Designing a nanobody against an Ascarididae GSKIP domain protein

The target is a GSKIP domain-containing protein from Ascarididae.

Target sequence: MASLSLVEEEAMATVNELPFAVDSIAISDALPRTDELIYINITTCEQKSYCLELTAHGWRVVSTRHDHLDEQPENKELSGRYFETAYQFLDVVSPAYRQRFGNKLIAELYKLSNDKEHSPPSERL

Starting nanobody, numbered sequentially along the chain: QVQLVETGGGLVQAGGSLRLSCAASGSISSIDYMGWFRQAPGKEREFVATISRSGGDAYYADSVKGRFTISRDNGKNMVYLQMHSLKPEDTAIYYCAAIEILYPLRLDLYLYWGQGTQVTVSS

Predicted complex (target, then binder):
């Protein structure tokens, strides 16, 4: 049974976890894929499209169109920047992502506060 | 390994203000958020506010928006909850919490808790 690379694991985890905060996210079927290089297509809730490369260096915008590699990037600031996570990228470009992440965090914190297994170490002194 | 010490609780008249403080110490390098929860008598504990390590992202429960402000002192591992326009319904034990994200992509969280400080708002 073949193991997944770190790049493959991060890509799959991201595609599985981010649908709550974007209109769509998927690994590109049209662009090359290796165990060290994966392209991911994202459409934000603002209906903006991006294609990102994922390597050991992180996430980098390669086009504002799905399944494309721009030779002359329209936004050189984005195309020249590596993000450590897809969350960091979305934090920069998507106000709707920022709101949805905050809502999800609040919901998880509320859930954990009501779980008796996570109550303060001493409920009675 | 994380220790949290709350201060600033007390008795205050409705409409008044209080400022809660929380000092964090110990193995704090893994803490991603700091926050406040509260528990009123006979009720379940509820989320109040949280702030990121950098201080750039703050989130509030709807019941306290516009009245409470969470902030932090960069470099001192101190978190504050400034409470204004207090109501009798704000009466509760307020707990400081330190929040570690265990699996960032899954948003799996672990919380460390302080012992709590009592806030009582009289009408």
């Amino acid at each position: 049974m073949a193991s997944l690379s770190l790049v493959e694991e991060e890509a799959m985890a991201t595609v599985n976890e981010l649908p709550f905060a974007v209109d769509s996210i998927a690994i590109s079927d049209a662009l090359p894929r290796t165990d060290e290089l994966i392209y991911i297509n994202i459409t934000t809730c603002e209906q903006k499209s991006y294609c990102l490369e994922l390597t050991a260096h992180g996430w980098r915008v390669v086009s504002t169109r799905h399944d494309h590699l721009d030779e002359q990037p329209e936004n050189k600031e984005l195309s020249g920047r590596y993000f450590e996570t897809a969350y960091q990228f979305l934090d920069v470009v998507s106000p709707a992502y920022r709101q949805r992440f905050g809502n999800k965090l609040i919901a998880e914190l509320y859930k954990l506060s009501n779980d008796k297994e996570h109550s303060p170490p001493s409920e009675r002194l | 390994q994380v220790q949290l010490v709350e201060t600033g609780g007390g008795l205050v008249q409705a409409g008044g203000s209080l400022r809660l403080s929380c000092a964090a110490s110990g193995s704090i390098s893994s803490i991603d958020y700091m926050g406040w929860f509260r528990q009123a008598p006979g009720k379940e504990r509820e989320f109040v506010a949280t702030i990121s390590r950098s201080g750039g992202d703050a989130y509030y429960a709807d019941s306290v928006k516009g009245r409470f402000t969470i902030s932090r002192d960069n470099g001192k591992n101190m978190v504050y909850l400034q409470m204004h326009s207090l109501k009798p319904e704000d009466t509760a034990i307020y707990y400081c919490a330190a929040i570690e994200i265990l699996y960032p992509l899954r948003l799996d969280l672990y919380l460390y808790w302080g012992q709590g400080t009592q806030v009582t708002v009289s009408s």

Every structure and binding outcome here comes from computation, not measurement.

1. Problem: Binder Y59, in CDR2, rests against target G102 and I106. Should Y59→D be considered a gain-of-binding variant? Solution: No, it is predicted to lose binding, and it cannot be docked reliably. A short, charged side chain is probably a poor cover for this nonpolar stretch of helix.

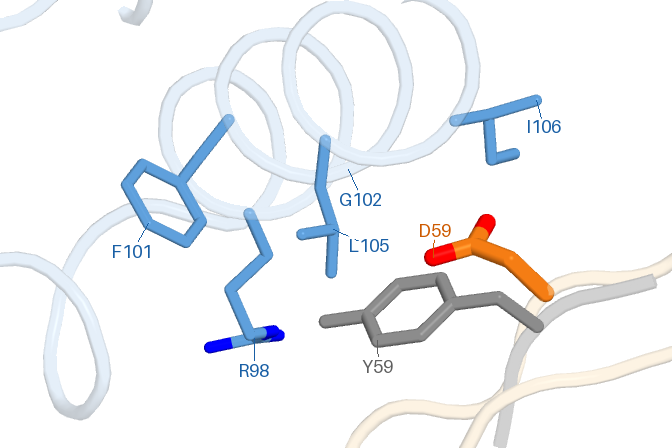
Y59→D near target R98, G102 and I106, with the old side chain gray, the new one orange and target residues blue. Each close-up shows one of several predicted models, with close polar atoms joined by dashes; a bond that most other predictions lack is treated as absent in the text.

2. Problem: Binder L105, in CDR3, contacts target Y87. Does L105→N make a better or a worse binder? Solution: Neither; predicted binding stays comparable. Asparagine only grazes target E17, so the leucine's contact seems dispensable. L105 stays.

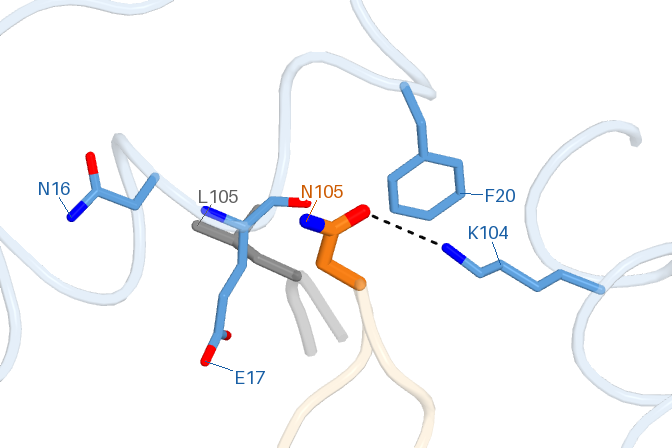
L105→N near target N16, E17 and F20.

3. Problem: Is L105→W, replacing that same binder leucine beside target Y87, harmful or helpful? Solution: Neither, the prediction suggests. Tryptophan reaches target E17 as well as Y87, but this position appears fairly indifferent to size and polarity. The edit is dropped.

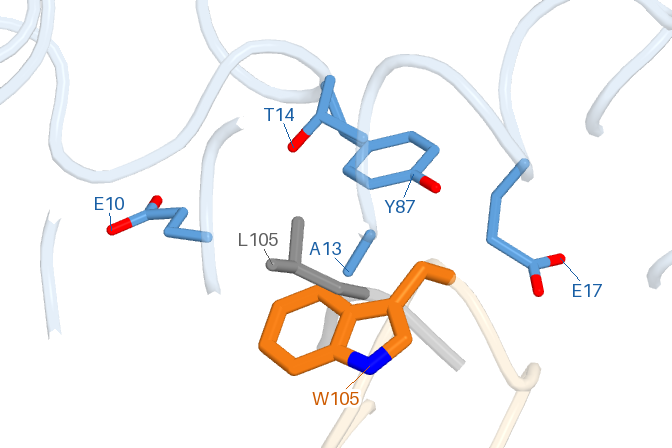
L105→W near target E17 and Y87.

4. Problem: Binder L107, in CDR3, lies against target F101, K104 and E108. Is binding with L107→E stronger or weaker? Solution: Weaker, as modelled, with no trustworthy placement on the target. The new negative charge may be repelled by target E108 and E17.

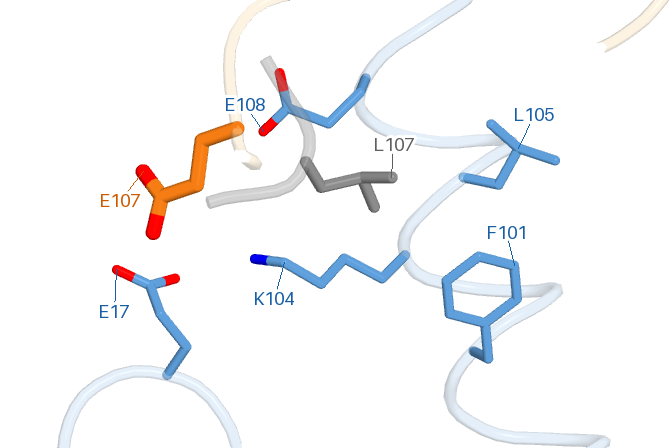
L107→E overlaid on the earlier pose, near target E17, F101, K104 and E108.

5. Problem: Binder G55, in CDR2, has no lasting contact. How would G55→F change engagement with the target? Solution: It strengthens predicted engagement, giving the best design so far. The ring meets target D91, V92 and R98, while binder P104 gains target F101. Phenylalanine likely covers helical surface that glycine, lacking a side chain, leaves bare.

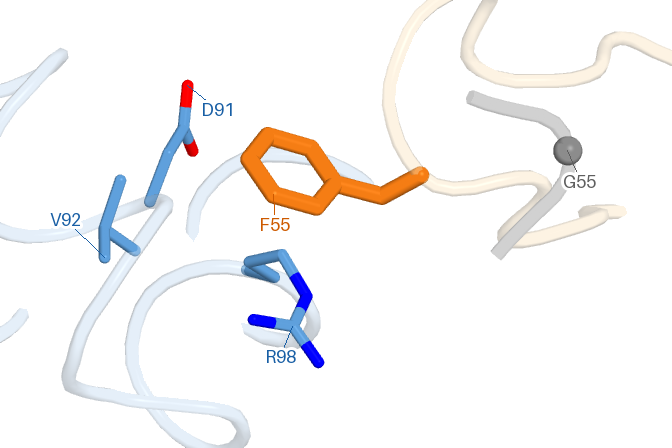
G55→F near target D91, V92 and R98.

6. Problem: Binder L107 now touches target F101, K104, L105 and E108. Say whether L107→I raises binding. Solution: It doesn't; predicted binding is flat. Isoleucine keeps these contacts except target L105, and its similar size and oiliness probably make it an equivalent. L107 stays.

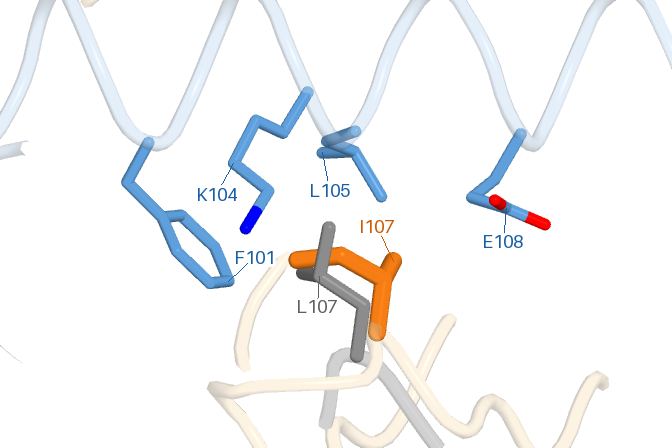
L107→I among target F101, K104, L105 and E108.

7. Problem: Binder Y59 now hydrogen-bonds to the backbone of target R98, besides touching G102 and I106. Does Y59→F count as a gain-of-binding variant? Solution: Yes, it gains predicted binding and is carried forward. The hydrogen bond goes, but the ring adds target Q99, and binder D57 settles against target R98. Without the hydroxyl, the ring may sit more snugly on the helix.

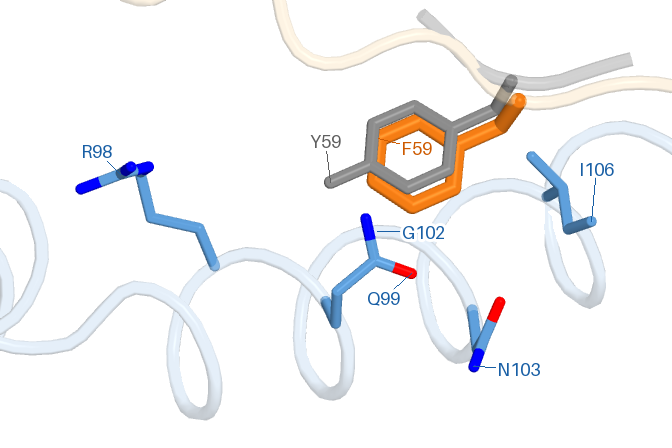
Y59→F near target R98, Q99, G102 and I106.

8. Problem: Binder F55 contacts target D91, V92 and R98, and binder L109, in CDR3, contacts target L105. Does F55→Y + L109→H make a better or a worse binder? Solution: A worse binder, by prediction. Tyrosine loses target V92, and histidine touches target L112 instead of L105. Both edits bring polar groups to nonpolar contacts, so either could be responsible.

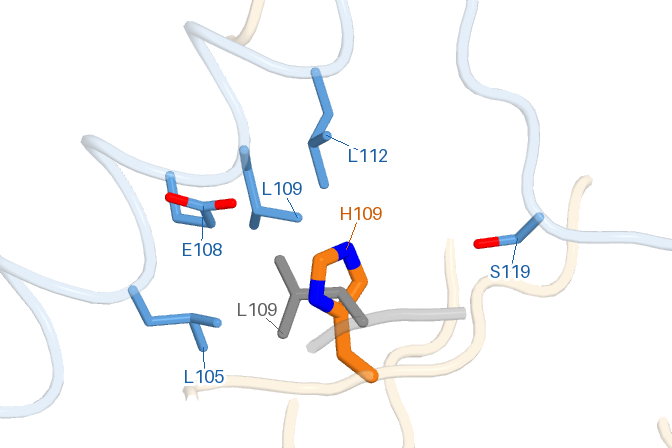
L109→H near target L105, L109 and L112.

9. Problem: Binder L111, in CDR3, only brushes target L109, L112 and H118. Is L111→F harmful or helpful? Solution: Apparently neither, in the model. The ring presses more fully against both target leucines, but binder Y33 loses target F101, perhaps offsetting that. L111 stays.

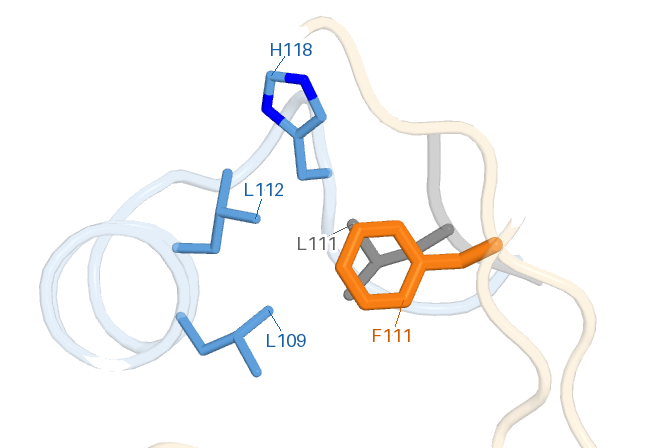
L111→F near target L109, L112 and H118.

10. Problem: In CDR3, binder P104 touches target Y87 and F101, and binder L107 touches target F101, K104, L105 and E108. Is binding with P104→G + L107→S stronger or weaker? Solution: Neither; it is computed to be about equal, and the pair is dropped. Glycine just skims target A13, while serine hydrogen-bonds to target E17 through side chain and backbone. These bonds may make up for the lost packing.

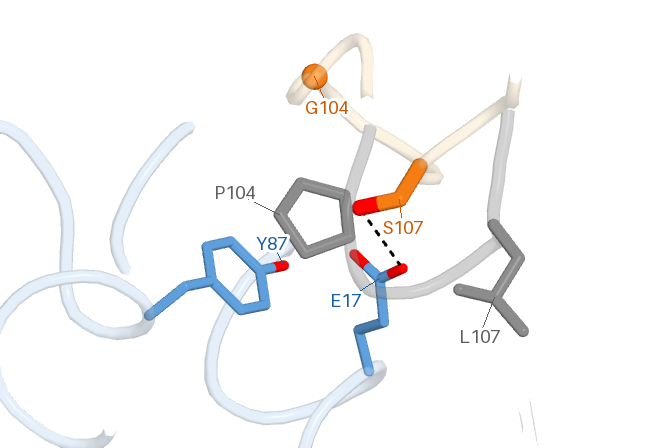
P104→G + L107→S near target E17 and Y87.

11. Problem: Binder S52, in CDR2, and R106, in CDR3, both lack stable contacts. How would S52→F + R106→P change engagement? Solution: It is predicted to strengthen, making this the best design so far. F52 joins F55 against target D91 and R98, while P106 lightly touches target E17. The ring may extend the covered patch and the proline may stiffen CDR3, but their contributions cannot be separated.

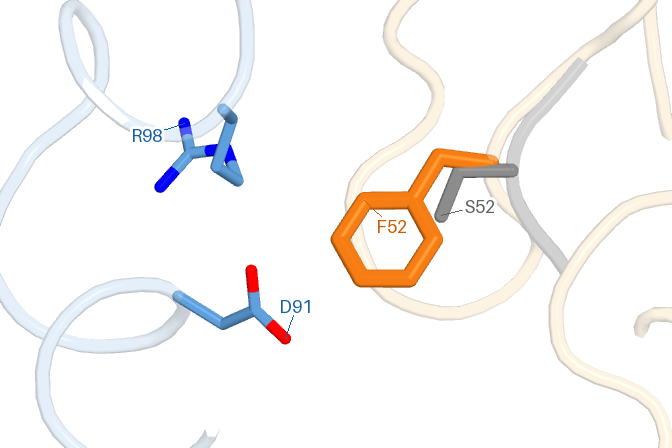
S52→F near target D91 and R98.

12. Problem: Binder I101, in CDR3, leans on target F101. Say whether I101→V raises binding. Solution: It doesn't; modelled binding holds level. The shorter valine makes only glancing contact with target F101 and L105, suggesting that isoleucine's extra carbon matters little. I101 stays.

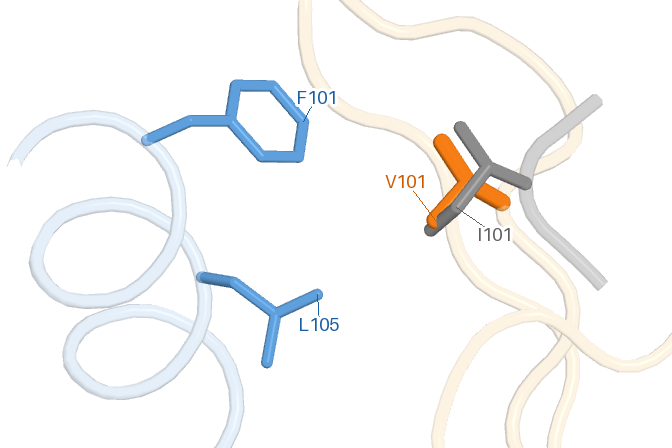
I101→V near target F101 and L105.

13. Problem: Binder F59 covers target Q99, G102 and I106. Should F59→M be considered a gain-of-binding variant? Solution: No, it suffers a large predicted loss. Methionine touches the same residues, so the contacts at this site do not explain the drop. A flat, rigid ring may fit over target G102 in a way a flexible chain cannot.

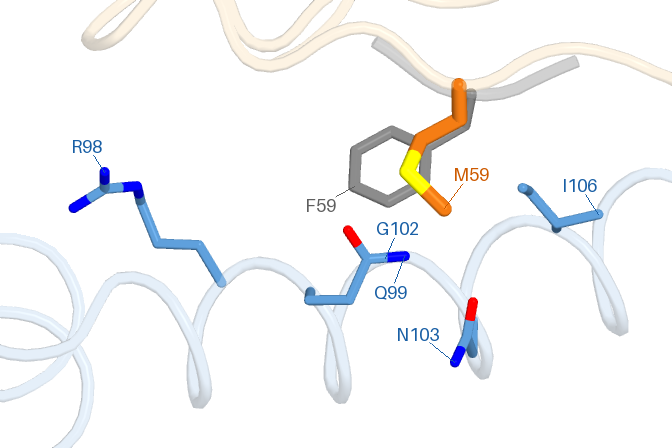
F59→M near target Q99, G102 and I106.

14. Problem: Binder D108, in CDR3, makes faint contact with target R124. Does D108→F make a better or a worse binder? Solution: Neither; it is expected to stay comparable. The ring finds no consistent partner, which probably leaves it little to contribute. D108 stays.

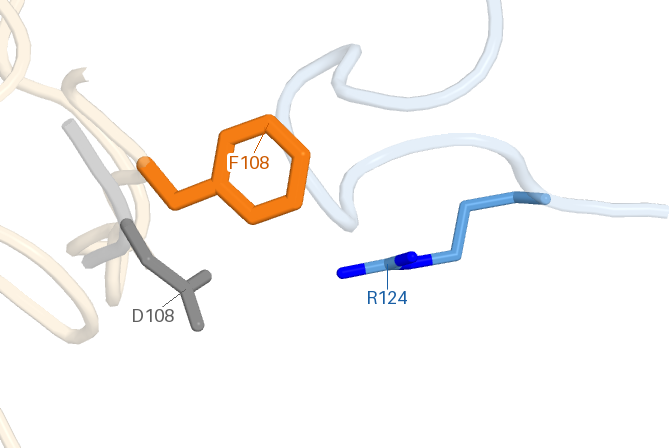
D108→F near target R124.

15. Problem: Binder S54, in CDR2, has no regular contact with the target. Is S54→P harmful or helpful? Solution: Neither, going by the prediction. Proline also stays clear of the target, and the loop seems to tolerate its rigidity. The edit is not kept.

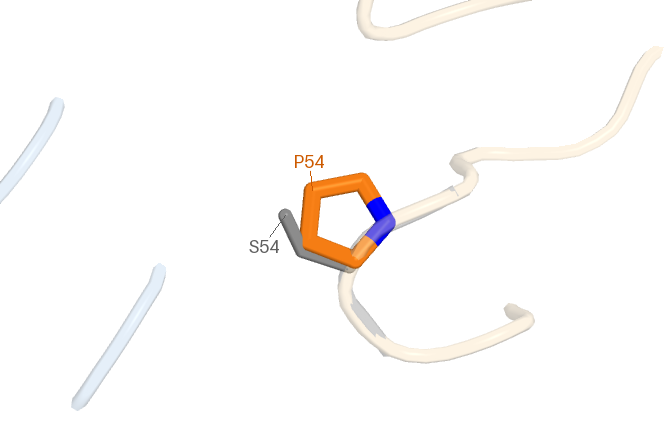
S54→P, with no target residue close enough to draw.

16. Problem: Binder Y33, in CDR1, sits against target F101 and L105. Is binding with Y33→W stronger or weaker? Solution: Neither; predicted binding is about equal. Tryptophan keeps both contacts and adds target G102, so tyrosine may already cover what matters. Y33 stays.

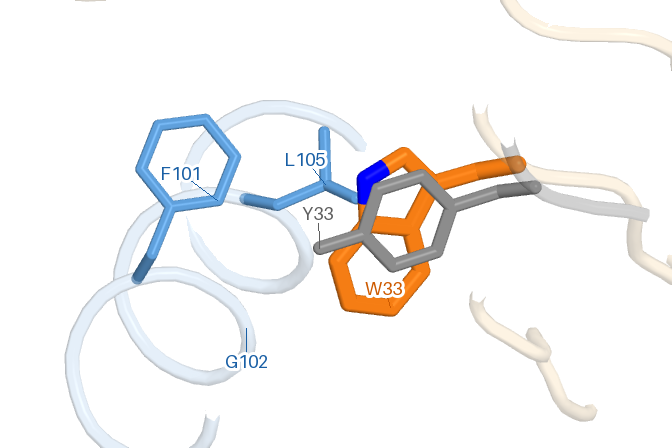
Y33→W near target F101, G102 and L105.

17. Problem: Binder F55 contacts target D91, V92 and R98, and binder F59 contacts target Q99, G102 and I106. How would F55→G + F59→Y change engagement? Solution: It weakens predicted engagement greatly. Glycine makes no lasting contact, tyrosine loses target Q99, and the binder shifts, with its F52 leaving target R98. This fits rounds 5 and 7, and suggests that F52 and P106 cannot substitute for the two phenylalanines removed.

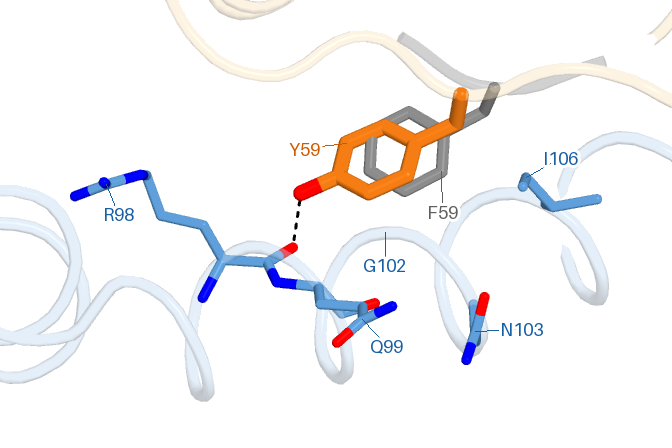
F59→Y near target R98, Q99, G102 and I106.

The best design overall comes from round 11 and carries S52→F + G55→F + Y59→F + R106→P. It is predicted to bind far better than the start, with a confidently modelled interface.

Final sequence: QVQLVETGGGLVQAGGSLRLSCAASGSISSIDYMGWFRQAPGKEREFVATIFRSFGDAFYADSVKGRFTISRDNGKNMVYLQMHSLKPEDTAIYYCAAIEILYPLPLDLYLYWGQGTQVTVSS

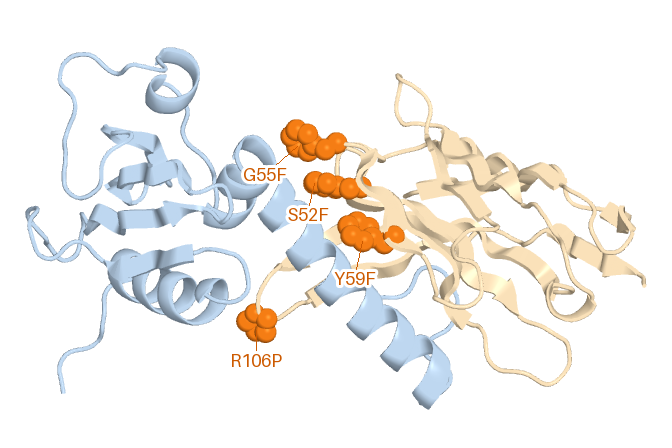
The final complex, with the target pale blue, the binder pale orange and side chains that differ from the start as orange spheres.

The predictions favor an aromatic CDR2 laid against the target's helices. Phenylalanine at binder position 55 covers target D91, V92 and R98, and at 59 it covers target Q99, G102 and I106; each improves predicted binding as a single edit. Binder F52, tested only with P106, adds to the first patch, and binder D57 forms a salt bridge with target R98.

Around this core, binder Y33, F37, F47 and the nonpolar CDR3 residues cover target F101, L105, I106, L109 and L112. Binder positions 33, 101, 105, 107 and 111 tolerate some change, but extra bulk at 33, 105 or 111 brings no predicted gain. The predictions argue against aspartate or methionine at binder 59, glutamate at 107, tyrosine at 55 combined with histidine at 109, and giving up the phenylalanines at 55 and 59.